The target is the phosphohistidine phosphatase SixA from Rheinheimera.

Target sequence: MSVQTIYLLRHTKAEDRSVLRPDVDRCLVEKGRQQAMRIGNFVRRQQLQPDLVLTSPYPRALQTAMLVCASADVQTEVQETLWLSHGTAAKIQLEQIEQARADWPAKLLLVGHEPELSQLLALMLDCSANRLSIKKGTLVAVQYDAQAGWRLLWSLPCQLMR

Starting minibinder: MTKREKERIKQILFLFEQMLELIETGELSEKLFERFLRFIERYDKKIKNFKNGEFKSLDELKSFVAEQYKKYKKLL

Predicted complex (target, then binder):
Amino acid sequence: MSVQTIYLLRHTKAEDRSVLRPDVDRCLVEKGRQQAMRIGNFVRRQQLQPDLVLTSPYPRALQTAMLVCASADVQTEVQETLWLSHGTAAKIQLEQIEQARADWPAKLLLVGHEPELSQLLALMLDCSANRLSIKKGTLVAVQYDAQAGWRLLWSLPCQLMR
Amino acid sequence: MTKREKERIKQILFLFEQMLELIETGELSEKLFERFLRFIERYDKKIKNFKNGEFKSLDELKSFVAEQYKKYKKLL
Repeated sequence: MSVQTIYLLRHTKAEDRSVLRPDVDRCLVEKGRQQAMRIGNFVRRQQLQPDLVLTSPYPRALQTAMLVCASADVQTEVQETLWLSHGTAAKIQLEQIEQARADWPAKLLLVGHEPELSQLLALMLDCSANRLSIKKGTLVAVQYDAQAGWRLLWSLPCQLMR
Repeated sequence: MTKREKERIKQILFLFEQMLELIETGELSEKLFERFLRFIERYDKKIKNFKNGEFKSLDELKSFVAEQYKKYKKLL
């Protein structure tokens, strides 16, 4: 009955991997911070305003979520969500979504990582993950249909957001 | 102060750092900073350290942002 839209966002550009800094501690670089603010402006201009925002607690995802939401003046808090962490099996992420969906508001933003987001989307659409490409800063919209299940509405990389 | 409150303060500091960076690069949009400030105010409600301000110039906004950053930094 309830129509629900989920926006999936891959965190924006972060520090390169280094033997001197654990992967879990990598933060956004300046270009990534600018990308997040561009995405936030897009969310504001297109009136996509999420009612619930969940993010991986990894700094690169959390910082993306914070900048997007601050730039868009989102009316809700950003919530750290362990099952969106890098390394979490996509089947577990889908299970969490399906178990919580009835209690969630109409529009959600989920901020996470590759390859988890492509794998999650593949499960939602019943397709192979290798057919999907989610670049950093890509915003994907999916919507639940009572008869068809999850439907892909669109996928938009950051550079195409105006 | 709880661990959750410390993390919230760190995220507020992150947003103020971004505002300072935008001021320094000359990429200031008054409306963007107003949106940041409104978001921070809502995000800070349980900590209750945020004080709003009124700004008549870029210098006043820069001073406000720098002062707020220092106030939050001291809580850590």

Every structure and outcome here is computed, and none has been confirmed by experiment.

## Round 1: positions 39 and 43

On the binder's second helix, F39 rests against target M66, C69 and A70, and Y43 against M66 and E77. What follows from F to M at position 39 and Y to Q at position 43?

Result: A large predicted loss. The binder has no reliable placement, so new contacts cannot be read. The starting design remains the current lead.

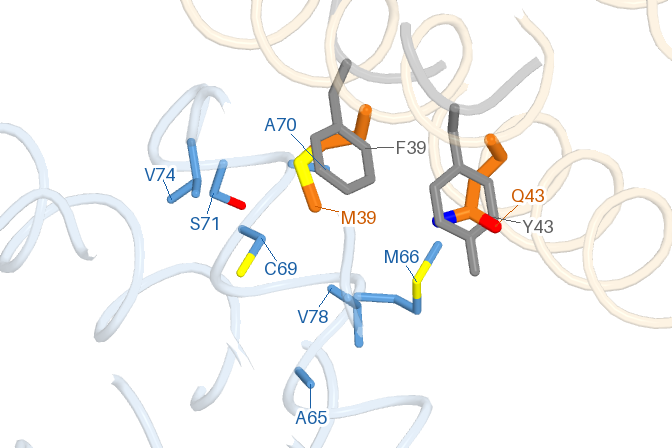
F to M at 39 and Y to Q at 43 on the earlier pose near target M66, C69 and A70, with old side chains gray, new ones orange and target residues blue. In every panel, a dashed line is a polar contact in that particular model; the description keeps to bonds found in a majority of the models.

## Round 2: positions 15, 18 and 22

On the first helix, L15 touches target M66 and A70, Q18 touches L67 and hydrogen-bonds to R33, and L22 meets M37. How do L to K at position 15, Q to K at position 18 and L to I at position 22 fare?

Result: Predicted binding is greatly reduced, with no dependable pose. Two lysines probably suit a greasy surface bordered by positive R33 poorly.

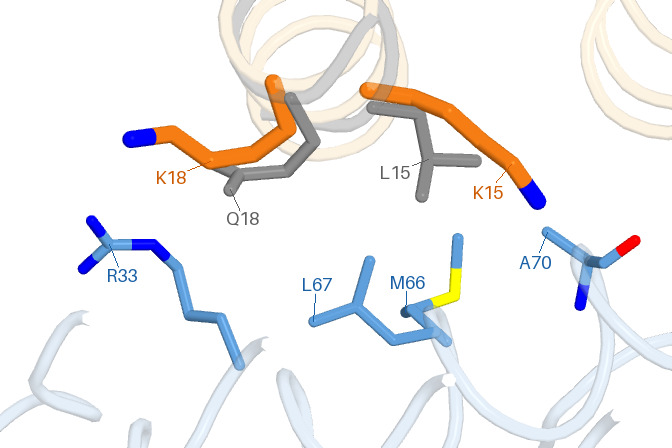
The lysine edits at 15 and 18 on the earlier pose, near target R33, M66 and L67.

## Round 3: positions 32, 38 and 42

Binder L32 touches target S71, R38 forms a salt bridge with D73, and R42 lies against Q75. What about L to A at position 32, R to I at position 38 and R to Q at position 42?

Result: The predicted loss is large and the placement uncertain. Removing both arginines may weaken the hold on the target's loop.

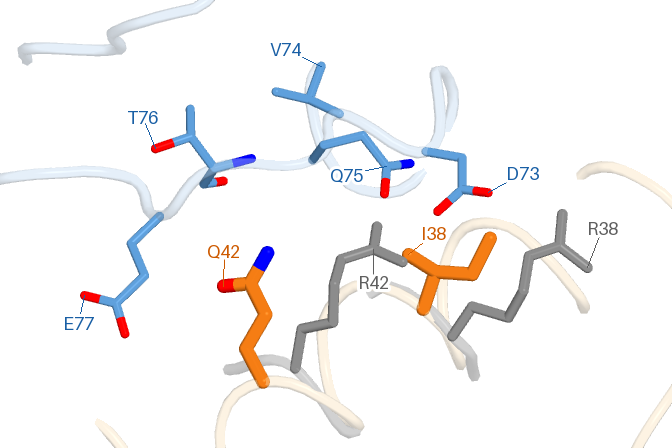
R to I at 38 and R to Q at 42 on the earlier pose, beside target D73 and Q75.

## Round 4: positions 15, 35 and 36

Binder R35 hydrogen-bonds to the backbone of target S71 and touches D73 and the like-charged R44. F36 covers L67 and A70, and L15 meets M66 and A70. What comes of L to V at position 15, R to M at position 35 and F to W at position 36?

Result: Another large predicted loss, without a settled pose. Methionine cannot donate arginine's hydrogen bond, but the size changes at 15 and 36 could also matter.

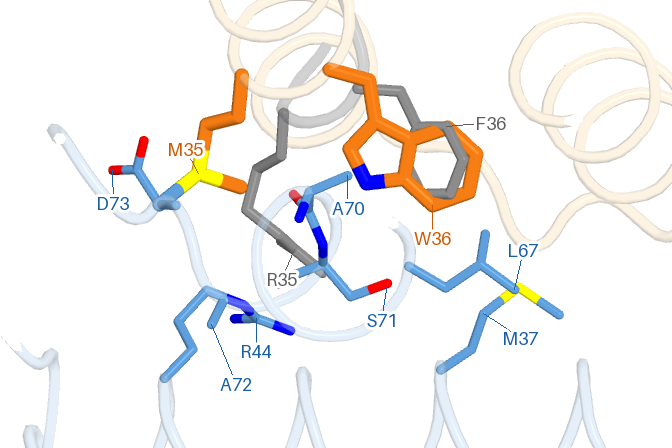
R to M at 35 and F to W at 36, near target R44, L67 and S71.

## Round 5: positions 35 and 43

Binder R35 bonds to target S71 but sits near positive R44, while Y43 touches M66 and E77. What do R to E at position 35 and Y to I at position 43 do?

Result: Predicted binding falls sharply. E35 makes a salt bridge with R44 but lacks arginine's other contacts, and I43 only grazes M66. The new charge pair apparently cannot repay what is lost.

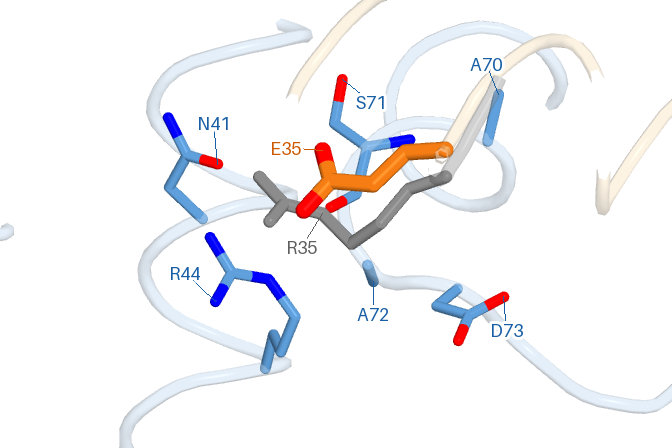
R to E at 35, near target R44, S71 and D73.

## Round 6: positions 15, 35 and 43

Binder L15 and Y43 both touch target M66, and R35 bonds to S71. How does the design take L to V at position 15, R to Y at position 35 and Y to V at position 43?

Result: With a large predicted loss and no trustworthy placement. Two short valines may leave M66 poorly covered.

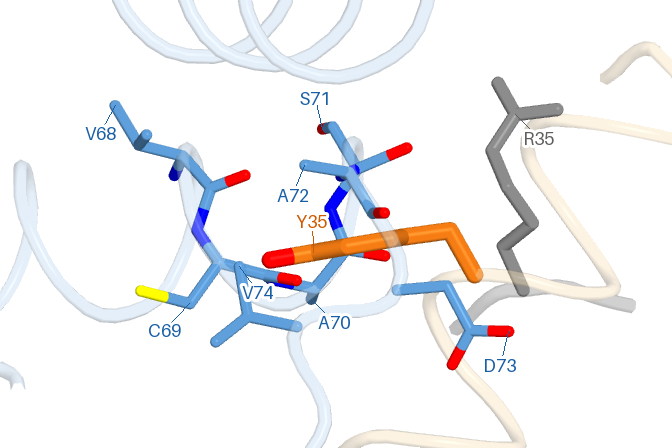
R to Y at 35 on the earlier pose, near target S71 and D73.

## Round 7: positions 35, 39 and 42

Binder R35, F39 and R42 meet target S71, A70 and Q75, respectively. What happens with R to Y at position 35, F to M at position 39 and R to Q at position 42?

Result: Predicted binding is much reduced, and the binder shifts. Y35 now meets M66 and A70, M39 meets Q63 and L67, and Q42 touches P59 and hydrogen-bonds to Q63. The original residues may help keep this helix in register.

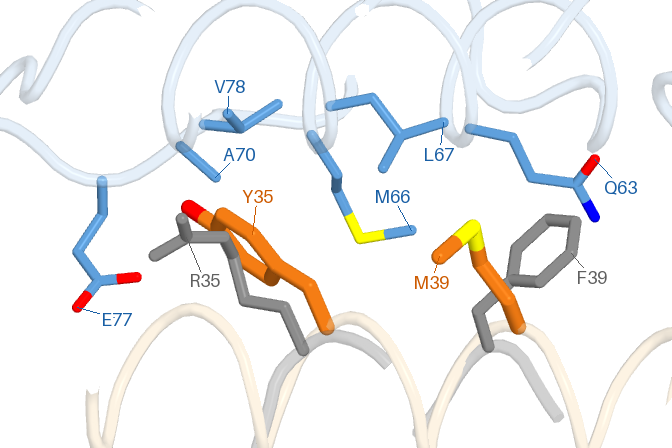
R to Y at 35 and F to M at 39, with the old binder overlaid on the new pose near target Q63, M66 and A70.

## Round 8: positions 38 and 43

Binder R38 pairs with target D73, and Y43 spans M66 and E77. What is the effect of R to H at position 38 and Y to N at position 43?

Result: A large predicted loss, leaving the pose unresolved. Four replacements of Y43 have now accompanied large losses, suggesting its ring matters, though none is tested alone.

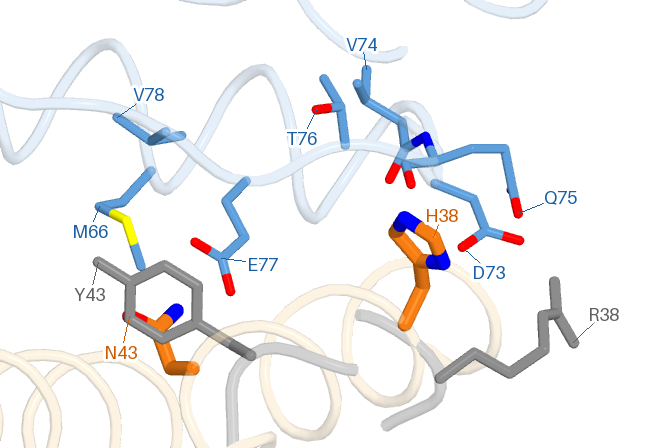
R to H at 38 and Y to N at 43 on the earlier pose, near target M66, D73 and E77.

## Round 9: positions 8, 35 and 39

Binder R8 forms a salt bridge with target E77, R35 bonds to S71, and F39 covers M66, C69 and A70. Where do R to Y at position 8, R to Y at position 35 and F to L at position 39 lead?

Result: To greatly reduced predicted binding, with no firm placement. Tyrosine at 35 is a recurring suspect, but shares the loss with two other edits.

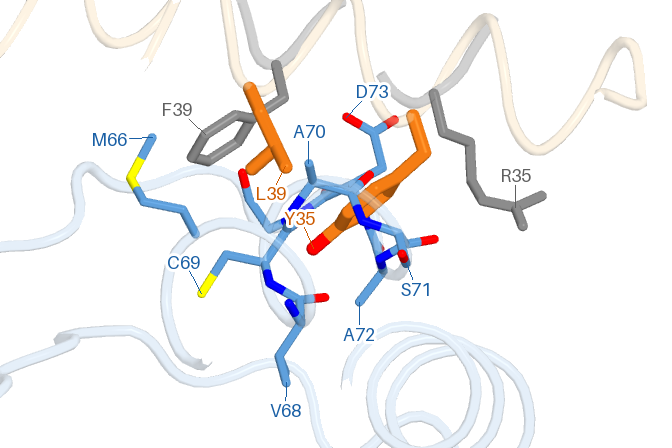
R to Y at 35 and F to L at 39 on the earlier pose, near target M66, A70 and S71.

## Round 10: positions 14 and 39

Binder F14 lies against target Q63 and L67, and F39 against M66, C69 and A70. What about F to Y at position 14 and F to V at position 39?

Result: Predicted binding is essentially unchanged, and the starting design stays the current lead. Y14 hydrogen-bonds to R33 and the backbone of L28, while binder R8 loses its salt bridge. V39 keeps all three neighbors, so a ring seems dispensable there.

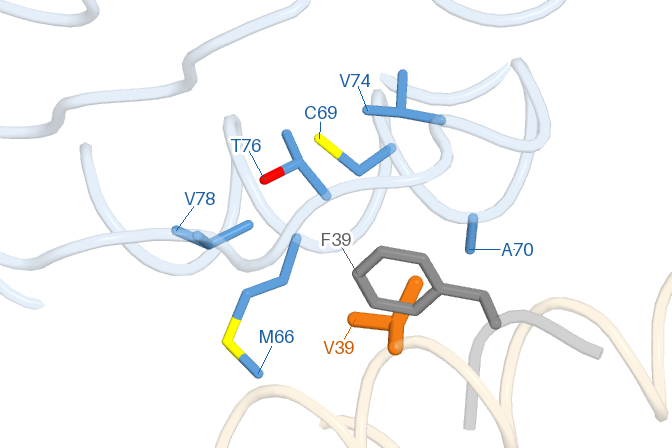
F to V at 39, beside target M66, C69 and A70.

## Round 11: positions 11 and 32

Binder Q11 touches target L62 and M66, and L32 touches S71. How do Q to R at position 11 and L to E at position 32 fare?

Result: A predicted gain, and both edits enter the current lead. R11 keeps M66, hydrogen-bonds to the backbone of V78 and forms a salt bridge with E80. E32 hydrogen-bonds to S71. Both give polar target groups a partner, so either or both may be responsible.

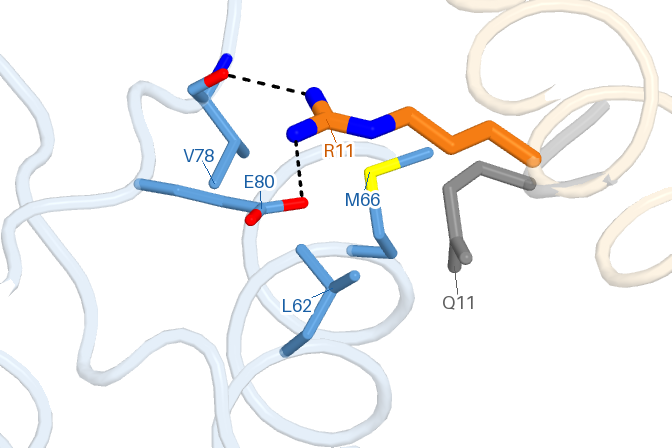
Q to R at 11, near target M66, V78 and E80.

## Round 12: positions 21 and 32

In the current lead, E21 forms a salt bridge with target R33, and E32 bonds to S71. What follows from E to D at position 21 and E to H at position 32?

Result: Predicted binding drops steeply. H32 still bonds to S71, but D21 has no lasting contact. Aspartate is probably too short to hold R33.

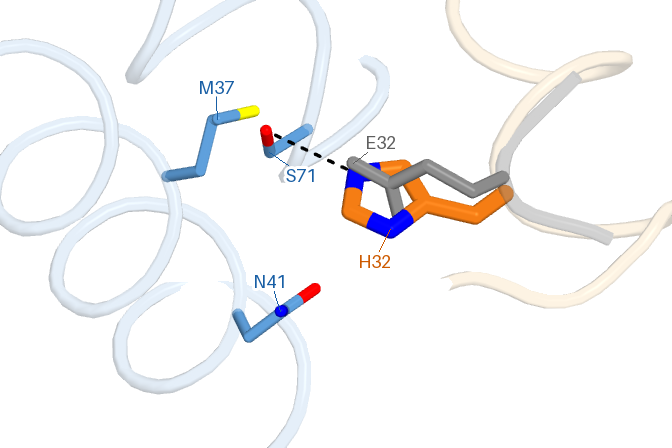
E to H at 32, near target M37, N41 and S71.

## Round 13: positions 14 and 22

Binder F14 now touches target R33, Q63, M66 and L67, while L22 meets M37. What comes of F to L at position 14 and L to H at position 22?

Result: The predicted loss is large. L14 retains only Q63 and L67, and H22 stays against M37. Less coverage at 14, or a polar ring beside methionine, could explain it.

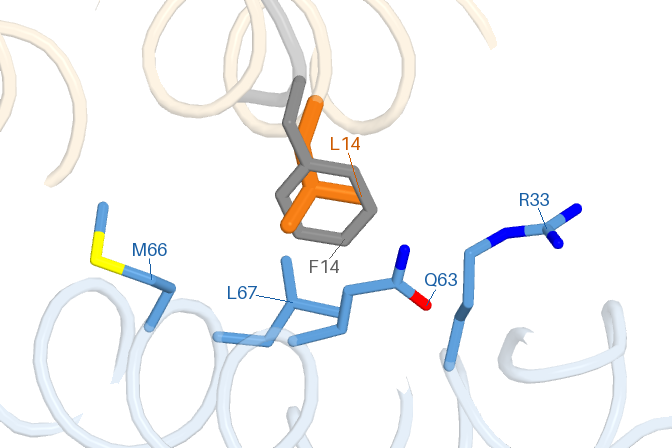
F to L at 14, among target R33, Q63, M66 and L67.

## Round 14: positions 35 and 36

Binder R35 bonds to target S71 beside R44 and D73, and F36 covers L67 and A70. What do R to K at position 35 and F to I at position 36 do?

Result: They bring a large predicted loss. K35 keeps arginine's contacts and adds a hydrogen bond to N41, whereas I36 only brushes M37 and A70. That points to the missing ring as the likelier cause.

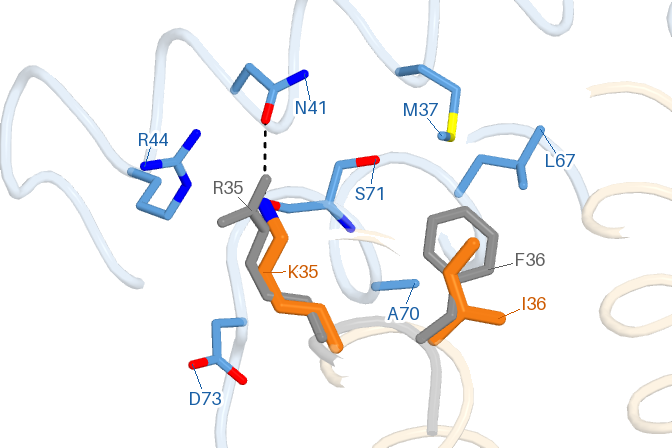
R to K at 35 and F to I at 36, near target N41, L67, A70 and S71.

## Round 15: positions 11, 21 and 38

Binder R11, E21 and R38 form salt bridges with target E80, R33 and D73, respectively. What happens with R to S at position 11, E to P at position 21 and R to L at position 38?

Result: Predicted binding is greatly reduced. S11 touches only M66, P21 makes no stable contact, and L38 skims D73. Losing these polar links is probably costly, and proline may also distort the helix.

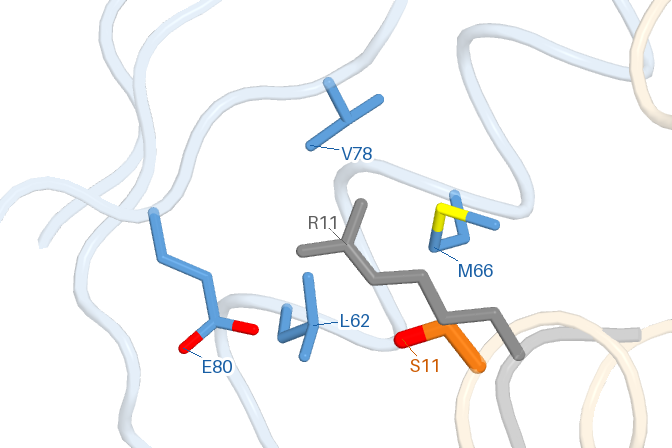
R to S at 11, near target M66, V78 and E80.

## Round 16: positions 21 and 22

Binder E21 pairs with target R33, and L22 rests on M37. How about E to W at position 21 and L to I at position 22?

Result: A clear predicted loss, though milder than the others. I22 keeps M37, while W21 hydrogen-bonds to E30 and lies against it and Q34. These contacts may only partly replace the salt bridge.

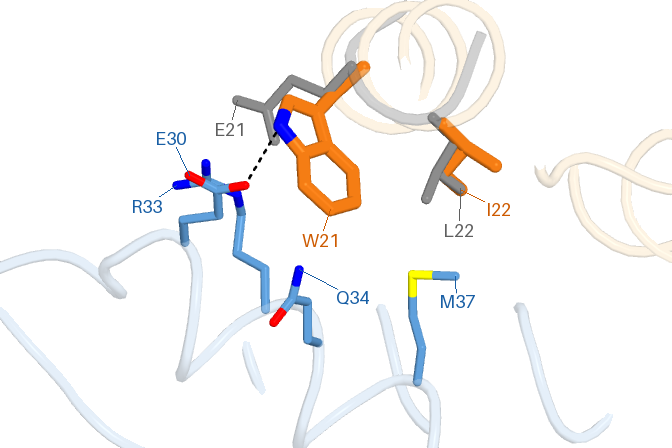
E to W at 21 and L to I at 22, near target E30, R33, Q34 and M37.

## Round 17: positions 27 and 32

E27, in a binder loop, just grazes target Q34, and E32 bonds to S71. What is the effect of E to N at position 27 and E to H at position 32?

Result: A large predicted loss, with the binder relocated. N27 touches I92, and H32 bonds to the backbone of G87. The contacts do not explain the move.

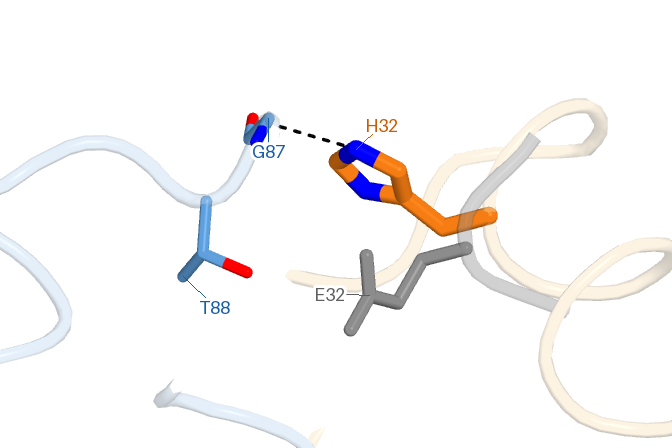
E to H at 32, with the old binder overlaid on the new pose near target G87 and T88.

## Round 18: positions 18, 38 and 39

Binder Q18 bonds to target R33 and touches M37 and L67, R38 pairs with D73, and F39 covers M66, C69 and A70. What comes of Q to V at position 18, R to N at position 38 and F to A at position 39?

Result: Predicted binding is improved, and all three edits join the current lead. V18 rests on M37 and L67, N38 hydrogen-bonds to D73, and A39 touches only A70. Valine plausibly suits its greasy neighbors, but the edits are not separated, and the contacts alone do not explain the gain.

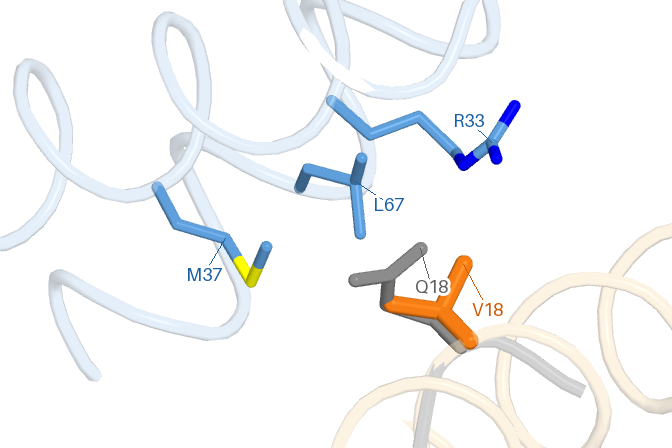
Q to V at 18, near target R33, M37 and L67.

## What this target wants

The best design carries R11, V18, E32, N38 and A39, and its interface is predicted with confidence.

Final sequence: MTKREKERIKRILFLFEVMLELIETGELSEKEFERFLNAIERYDKKIKNFKNGEFKSLDELKSFVAEQYKKYKKLL

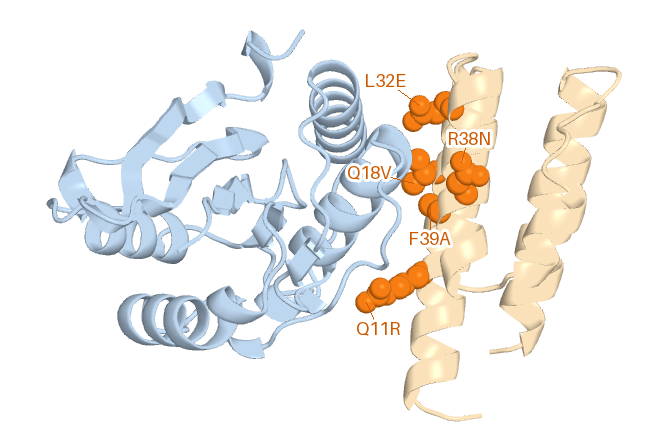
The final complex, with the target pale blue, the binder pale orange and the changed side chains as orange spheres.

The predictions favor nonpolar cover over target M37, M66, L67 and A70: aromatic rings at binder positions 14 and 36, leucines at 15 and 22, and valine at 18. Position 39 can be as small as alanine.

Around that patch, they favor specific polar partners: binder R11 for target E80 and V78, E21 for R33, E32 for S71, and asparagine or arginine at 38 for D73. They also favor keeping binder R35 beside target S71, despite nearby R44, and R42 and Y43 along the target's loop from V74 to E77.

Designs fare worse in the predictions with lysines in the nonpolar patch, aliphatic replacements for the rings at 14, 36 or 43, histidine at 32, or no glutamate at 21. Since every round combines edits, these preferences are inferences.